# A helical minibinder against a DUF1440 domain-containing protein

The binder covers a largely helical surface of its target, a DUF1440 domain-containing protein. Hydrophobic side chains make up much of this surface, with charged and polar groups among them.

Target sequence: MSRVVYGAIAGLCATMAMTATMRALHSTLHHQDRYPLPPREITETLLPVSQRSAALATIISHFAYGAAAGAIFGALPRSTSGLVFGPSVWLASYLGWIPGAAILKPATQHPHQRNALMMAAHLVWGGCLVWGIRELEASAASAFSSGPLKDRQEGRLQ

Starting binder, 85 residues: RSFLFLFAQLTFLAIMVVYGRATGDPELVEAAEEEALRVAEAAGPVEESLALFQENVEDLEWMEEMLLEEYAEAEEEEGGEGEDN

Here is the predicted structure of the unmutated complex.
């Protein structure tokens, strides 16, 4: 199985891990750094369908982009750094959103906490991407390699 | 071991649940939840796999709420509803 396919799978998983990291960081920050949430009942009844559609499109694009970027990383030379690639993907997304900047205000008007959290999340993404590709490659290679914990001893897989 | 395959499947299905809930498609939500159970049963550790699925759904719902809050803030800034009244 090619690294491109491994990269796509690892990228999807890394994106979910990045999202979980963002939520965990948000929930563990100082109370003054937490975002207020509207009451659930009001949110469900008052939000326009078009805003909800935009949020859904963003979520879907978030994961599709992560998988596609992971696949691209898999196609790059093996010497390519995941920790450089992750932040580069964030910068490319930011530059890719510049044509859409007419929709959004400049990032300098947003809380620095949000920007710092996004940078950390993309570092986690890059690390998880590299780890995931290595795990998938190790699984494929284990039948050929005589590694220390090979699957040939199935009674000790735990 | 194919933990990443399991996690990828549970991630995809969690996206489908959030999408179905947001678009008012209860048949999609039910189908996604049924498939998550089948995936969890095939993996063996059913309770752990369903817990991961639930966490993925909750994380995505959190993300949706944050995005909706950002859009509401952007509209308020452009709306100018309280100009001189």
């Amino acid at each position: 199985m090619s690294r491109v396919v491994y990269g796509a799978i690892a990228g999807l998983c890394a994106t979910m891990a990045m999202t979980a990291t963002m939520r965990a960081l948000h929930s563990t920050l100082h109370h003054q750094d937490r975002y207020p949430l509207p009451p659930r009942e009001i949110t469900e009844t008052l939000l326009p369908v078009s805003q909800r559609s935009a949020a859904l499109a963003t979520i879907i694009s978030h994961f599709a982009y992560g998988a596609a970027a992971g696949a691209i990383f898999g196609a790059l030379p093996r010497s390519t750094s995941g920790l450089v690639f992750g932040p580069s993907v964030w910068l490319a997304s930011y530059l890719g959103w510049i044509p859409g900047a007419a929709i959004l205000k400049p990032a300098t008007q947003h809380p620095h906490q949000r920007n710092a959290l996004m940078m950390a999340a993309h570092l986690v993404w890059g690390g998880c991407l590299v780890w995931g590709i290595r795990e998938l490659e190790a699984s494929a290679a284990s039948a050929f390699s005589s590694g220390p914990l090979k699957d040939r001893q199935e009674g000790r897989l735990q | 071991r194919s933990f990443l395959f399991l996690f990828a499947q549970l991630t995809f299905l969690a996206i489908m649940v959030v999408y179905g809930r947001a678009t008012g498609d209860p048949e999609l939500v039910e189908a996604a939840e049924e498939e998550a159970l089948r995936v969890a049963e095939a993996a063996g550790p059913v309770e752990e796999s369903l817990a991961l699925f639930q966490e993925n759904v909750e994380d995505l719902e959190w993300m949706e709420e944050m995005l909706l809050e950002e859009y509401a803030e952007a509209e308020e800034e452009e709306g100018g509803e309280g100009e001189d009244n």

All structures and changes in binding described here are computed rather than measured.

Binder helix 1 lies against target I9, L12, C13 and L136, while helix 3 runs past target R23, A55 and I59. Both touch target M16 and F63. Each candidate modifies the running best, initially the starting binder, and is compared with it. Residues belong to the binder unless marked as the target's.

## Helix 1 and the far end of helix 3

Candidate 1 combines L4→F, A8→F and E65→F. L4 rests against target C13, W131, G132 and L136, A8 grazes target I9, L12 and C13, and E65 has no lasting partner. The set is predicted to be harmless but no improvement, so it is not kept. F4 adds target I9 and A10, F8 sits more firmly against its neighbors, and F65 reaches target P39. More contact need not mean a better prediction.

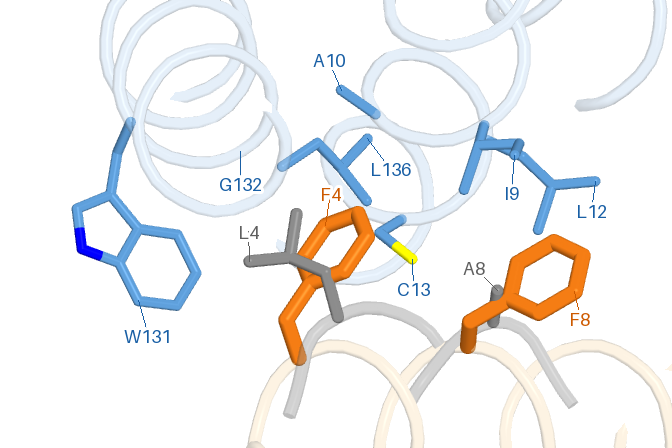
L4→F and A8→F near target I9, C13, W131 and L136, with old side chains gray, new ones orange and target residues blue. Throughout, dashed lines are the polar contacts of just the one model drawn; the discussion ignores those that don't recur across predictions.

Candidate 2 makes E78→Q at a helix 3 position with no stable target contact. Predicted binding is essentially unchanged, and the running best stays. Glutamine finds no partner either, which probably explains why the charge matters little.

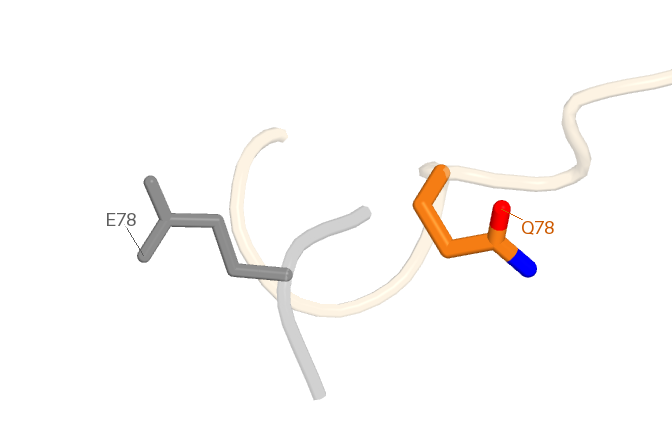
E78→Q, with the old binder overlaid on the new pose and no target residue close enough to draw.

Candidate 3 pairs A22→R with E69→G. A22, in helix 1, touches target R52 and L56, while E69, in helix 3, brushes target L37. The pair is disfavored by the calculation and dropped. R22 retains only target L56. A positive charge near target R52 may be unwelcome, and glycine may loosen helix 3, but the effects cannot be separated.

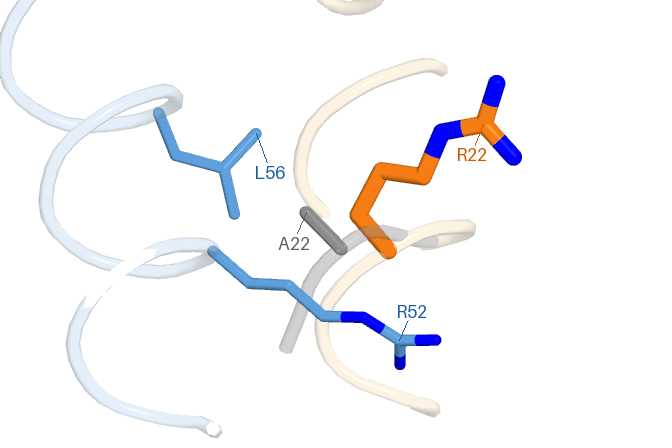
A22→R beside target R52 and L56.

Candidate 4, L68→A, shortens a helix 3 side chain that lies against target L47, Q51, R52 and A55. The calculation is indifferent, and leucine stays. Alanine only skims target L47 and A55, suggesting that the leucine's packing is dispensable.

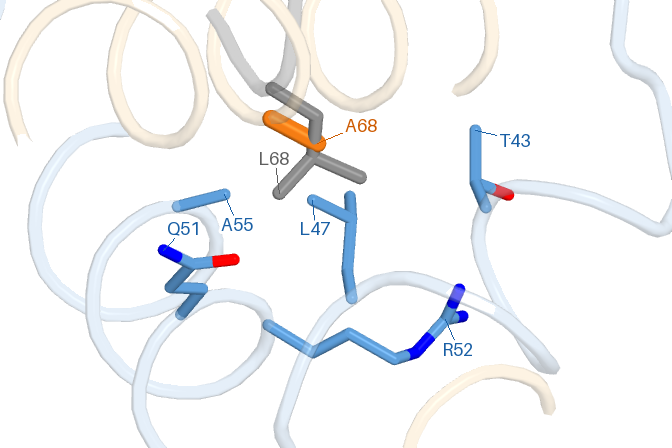
L68→A among target L47, Q51, R52 and A55.

## The middle of the interface

Candidate 5 carries A8→I, M63→S and E64→I. A8 lightly touches target I9, L12 and C13. In helix 3, M63 sits against target T19, I59 and H62, and E64 forms a salt bridge with target R52. This candidate is expected to be a weaker binder and is set aside. I8 meets target I9 and C13, but S63 keeps only target I59, and I64 trades the salt bridge for glancing contacts. Either loss could be responsible.

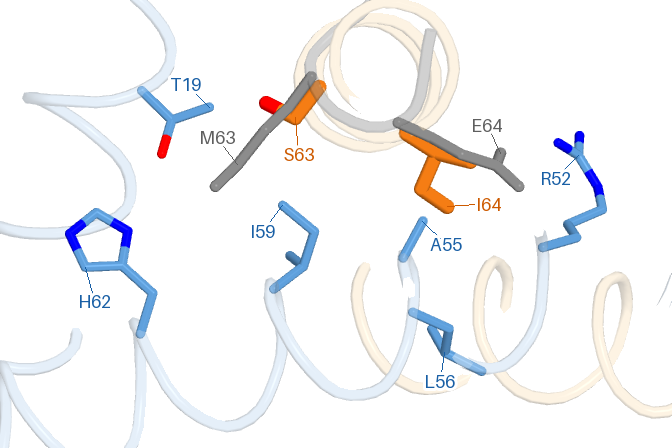
M63→S and E64→I with target T19, R52, I59 and H62.

Candidate 6 combines I15→M, L60→S and L67→F. I15 contacts target F63 from helix 1, L60 contacts target M16 and F63 from helix 3, and L67 lies on target A55, T58 and I59. It is predicted to bind far worse and is discarded. No reliable bound arrangement emerges, so new contacts are unknown. Serine may leave a hydrophobic gap, or phenylalanine may crowd its site.

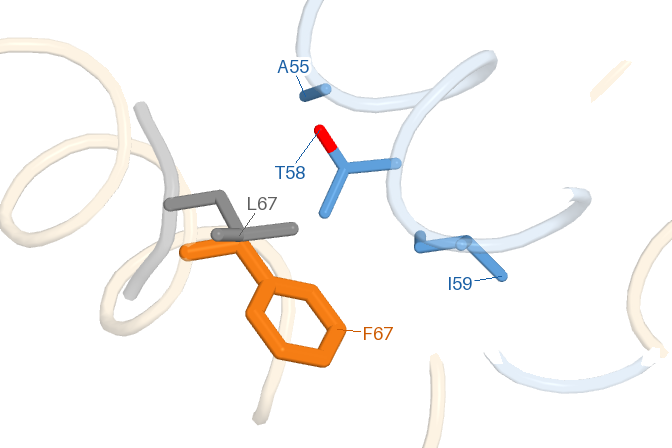
L67→F overlaid on the earlier pose, beside target A55, T58 and I59.

Candidate 7 makes F5→V and L60→K. F5 touches target I9 and L136, and L60 sits against target M16 and F63. The calculation strongly disfavors the pair, which is not kept. The binder cannot be placed with confidence. Burying lysine's charge among nonpolar groups is a plausible cause, although the smaller residue at position 5 may contribute.

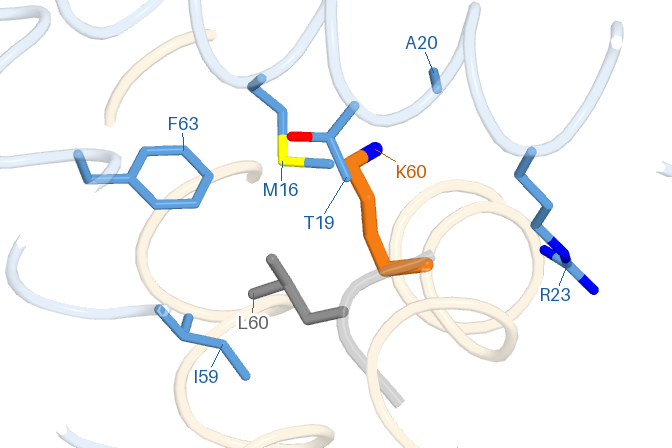
L60→K overlaid on the earlier pose, near target M16, T19, I59 and F63.

Candidate 8 brings together T11→V, W62→Q and E64→D. T11 contacts target L12, M16 and F63, W62 lies across target M22, R23 and H26, and E64 pairs with target R52. It is expected to be a much weaker binder and is dropped. Its pose is too uncertain to interpret. Losing tryptophan's broad ring could be costly, but the two subtler substitutions cannot be excluded.

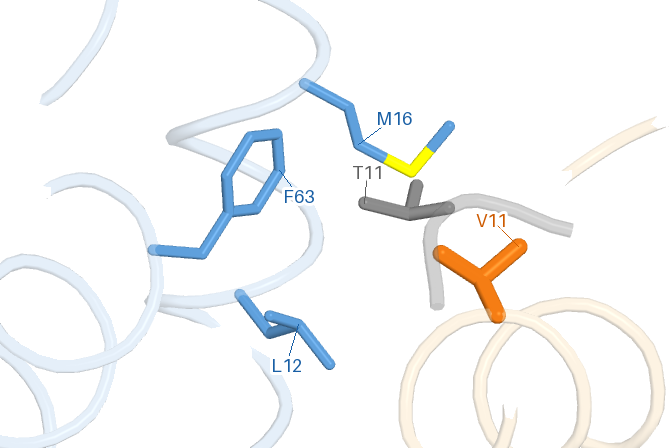
T11→V with target L12, M16 and F63.

## Around the rim

Candidate 9 pairs P26→E, at a helix 2 position with no steady partner, with E55→N, where glutamate grazes target R23. The pair is predicted to be neutral, leaving the running best in place. E26 gains no contact and N55 still grazes the same arginine, so neither position seems to contribute much.

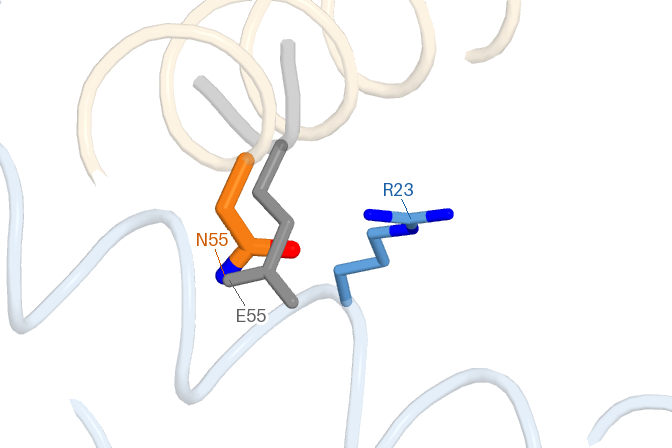
E55→N beside target R23.

Candidate 10 makes F5→I, replacing the ring that touches target I9 and L136. The substitution is predicted to be harmless, though it is not adopted. Isoleucine reaches both residues, suggesting that this contact does not require an aromatic group.

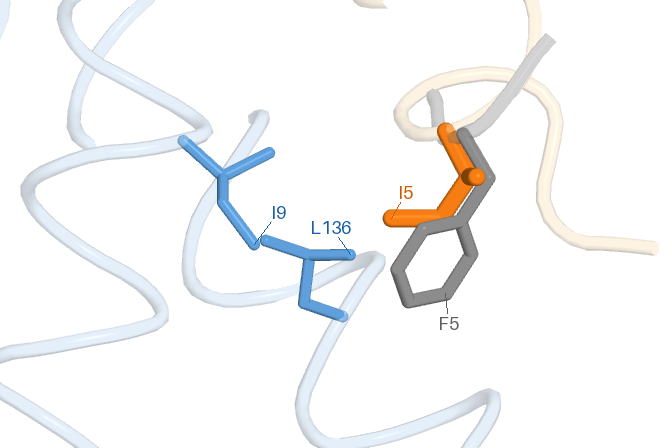
F5→I with target I9 and L136.

Candidate 11 alters helix 3 with E65→L, E70→I and Y71→I. E65 has no regular partner, E70 forms a salt bridge with target R114, and Y71 lies against target Q51, A54 and A55 while hydrogen bonding to target T58. Predicted binding holds level, and the set is not kept. L65 meets target L37, R40 and T43, I70 meets target L104, and I71 preserves the packing without the hydrogen bond. These contacts, with a new salt bridge from E61 to target R40, may offset the lost polar ones.

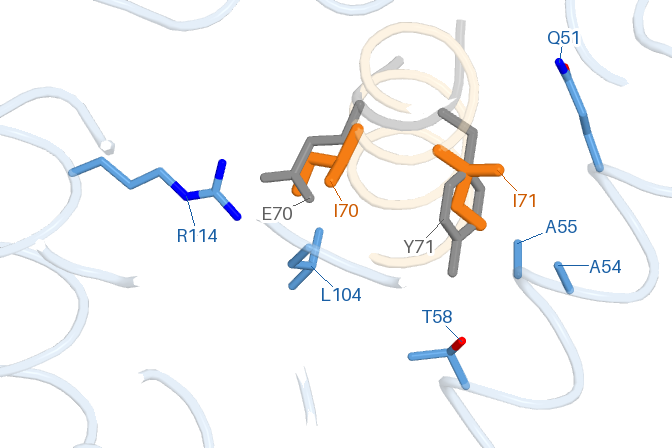
Y71→I and E70→I near target A54, A55, T58, L104 and R114.

## The start of helix 1 and the face of helix 3

Candidate 12 makes L4→T, where leucine rests on target C13, W131, G132 and L136. It is predicted to bind better and becomes the running best. T4 touches target A10, C13, G132 and L136, and hydrogen bonds to target E135 through both side chain and backbone. S2 and the backbone of F3 also bond to that glutamate. The first turn of a helix has unpaired amide groups that suit a carboxylate. Threonine probably lets the glutamate approach them while adding a hydroxyl, which neither leucine nor phenylalanine offers.

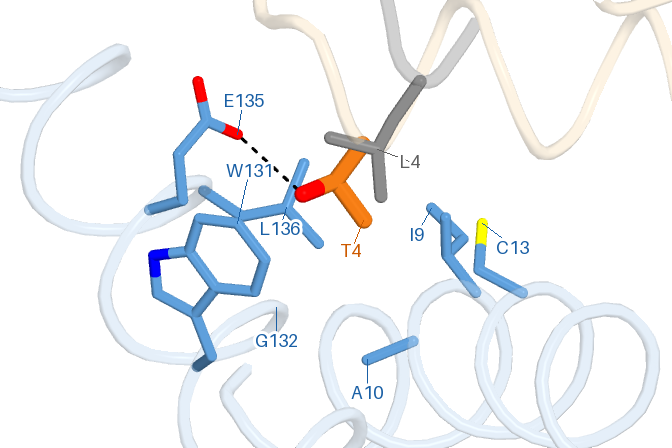
L4→T among target C13, W131, G132, E135 and L136.

Candidate 13 combines F5→L, F12→I and E64→Y. In the running best, F5 touches target I9, F12 has no stable contact, and E64 now only brushes target A55, L56 and I59. The calculation favors the set, and all three are carried forward. L5 reaches target I9 and L136, I12 meets target L12, and Y64 lies across target R52, A55, L56 and I59. Tyrosine plausibly covers this patch better than the smaller side chains tried there, but its share of the gain is not isolated.

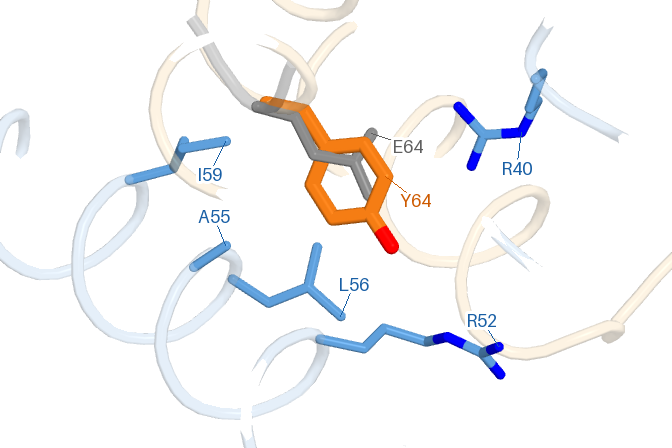
E64→Y with target R52, A55, L56 and I59.

Candidate 14 pairs R1→S with D59→L. R1, at the chain's start, has no steady partner, while D59 touches target M16, A20 and R23 and forms a salt bridge with that arginine. The pair is predicted to be helpful and joins the running best. L59 gives up the salt bridge, keeps those neighbors and adds target T19, while S1 grazes target E135 and S139. L5 loses its contacts. Leucine may suit this mostly nonpolar patch, though either substitution could account for the gain.

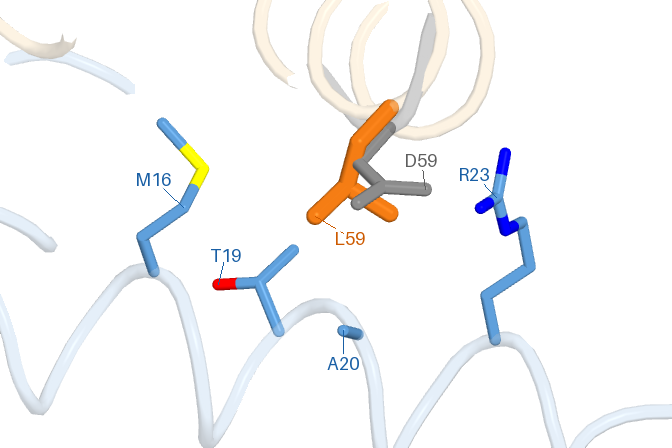
D59→L among target M16, T19, A20 and R23.

## Along and beside the target's first helix

Candidate 15 makes A8→G, removing a methyl group that skims target I9, L12 and C13. It is expected to bind about as well, and alanine stays. Glycine remains in faint contact with target L12 and C13, so the methyl group probably adds little.

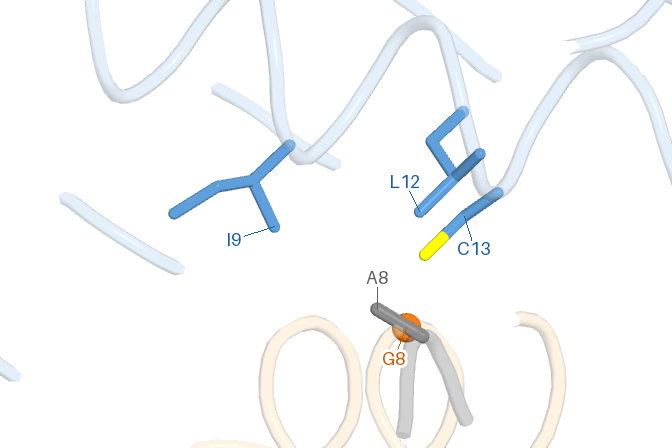
A8→G near target I9, L12 and C13.

Candidate 16 makes L60→R at the leucine that contacts target M16 and F63. The substitution is predicted to be very harmful and is rejected. No trustworthy pose results. Here the effect belongs to position 60 alone. Together with the serine and lysine candidates, it suggests that this site needs a nonpolar side chain and poorly accommodates groups that prefer water.

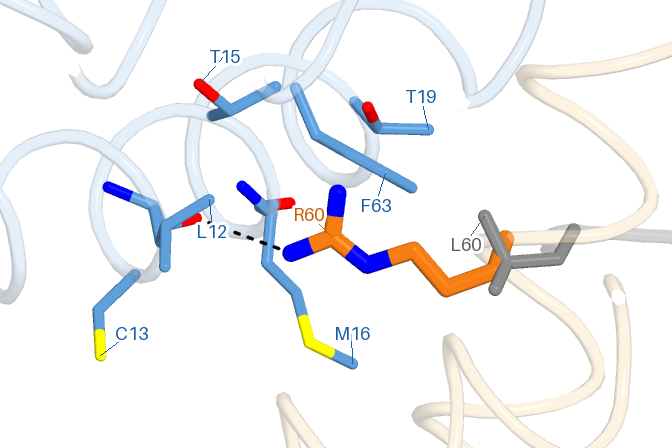
L60→R overlaid on the earlier pose, near target L12, M16, T19 and F63.

Candidate 17, E61→W, changes the next residue along, which has no persistent target contact. The calculation shows no clear preference, so glutamate remains. Tryptophan merely brushes target E44. Neighboring residues in a helix point about 100 degrees apart, which likely explains why positions 60 and 61 respond so differently.

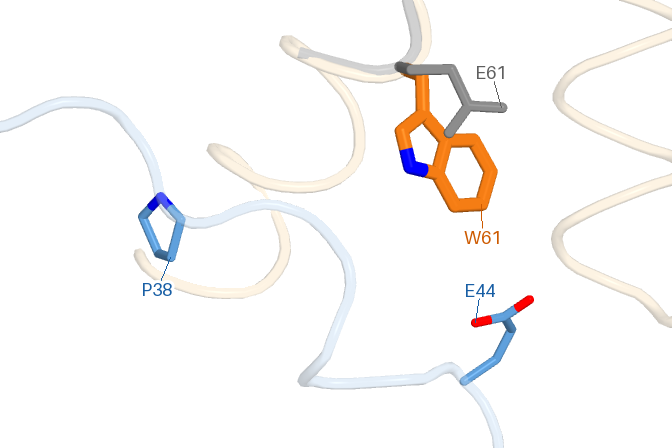
E61→W with target P38 and E44.

Candidate 18 combines Q9→R with the reversal L59→D. Q9, in helix 1, has no steady partner, and L59 touches target M16, T19, A20 and R23. The pair is predicted to be harmless, without a gain, and is not kept. R9 finds no partner, D59 restores the salt bridge to target R23, and the pose shifts. Charge pairing and packing may be comparable options here, which cautions against crediting leucine alone in candidate 14.

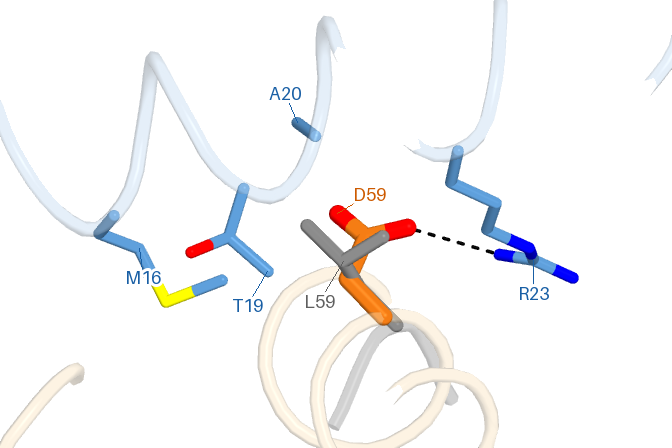
L59→D beside target M16, T19, A20 and R23.

## The whole interface

The best design overall is candidate 14, which carries R1→S, L4→T, F5→L, F12→I, D59→L and E64→Y. It is predicted to bind far better than the starting binder, and its interface is modelled with confidence.

Final sequence: SSFTLLFAQLTILAIMVVYGRATGDPELVEAAEEEALRVAEAAGPVEESLALFQENVELLEWMYEMLLEEYAEAEEEEGGEGEDN

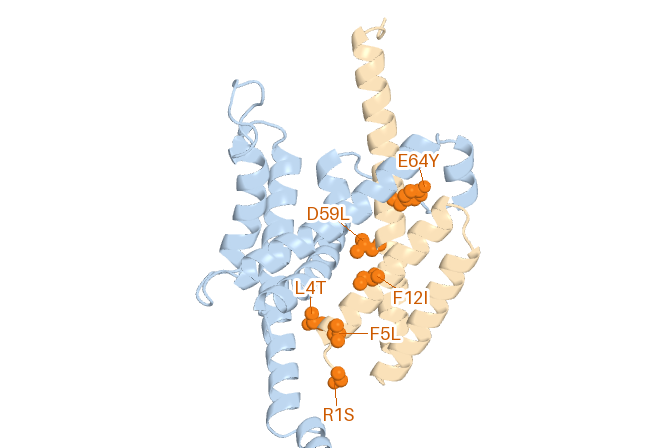
The final complex, with the target pale blue, the binder pale orange and side chains that differ from the start as orange spheres.

The predictions favor a hydrophobic center with a polar anchor at the start of helix 1. The clearest evidence supports leucine at position 60, against target M16 and F63, and threonine at position 4, where a small hydrogen bond donor meets target E135. F7, T11 and I15 add to the central packing.

Evidence from combined substitutions is less direct. It favors tyrosine at 64, an aliphatic residue at 12, and keeping A22 small, alongside the nonpolar contacts of W62, M63 and L67. E69 is also worth retaining, as it pairs with target R34 in the final model. Position 59 appears to accept either leucine or aspartate.

Above all, the predictions argue against a charged or small polar residue at 60. More tentatively, they disfavor smaller polar side chains at 62 and 63, arginine at 22 and glycine at 69. Extra aromatic bulk at 8, 61 or 65 brings no predicted benefit in the candidates tried.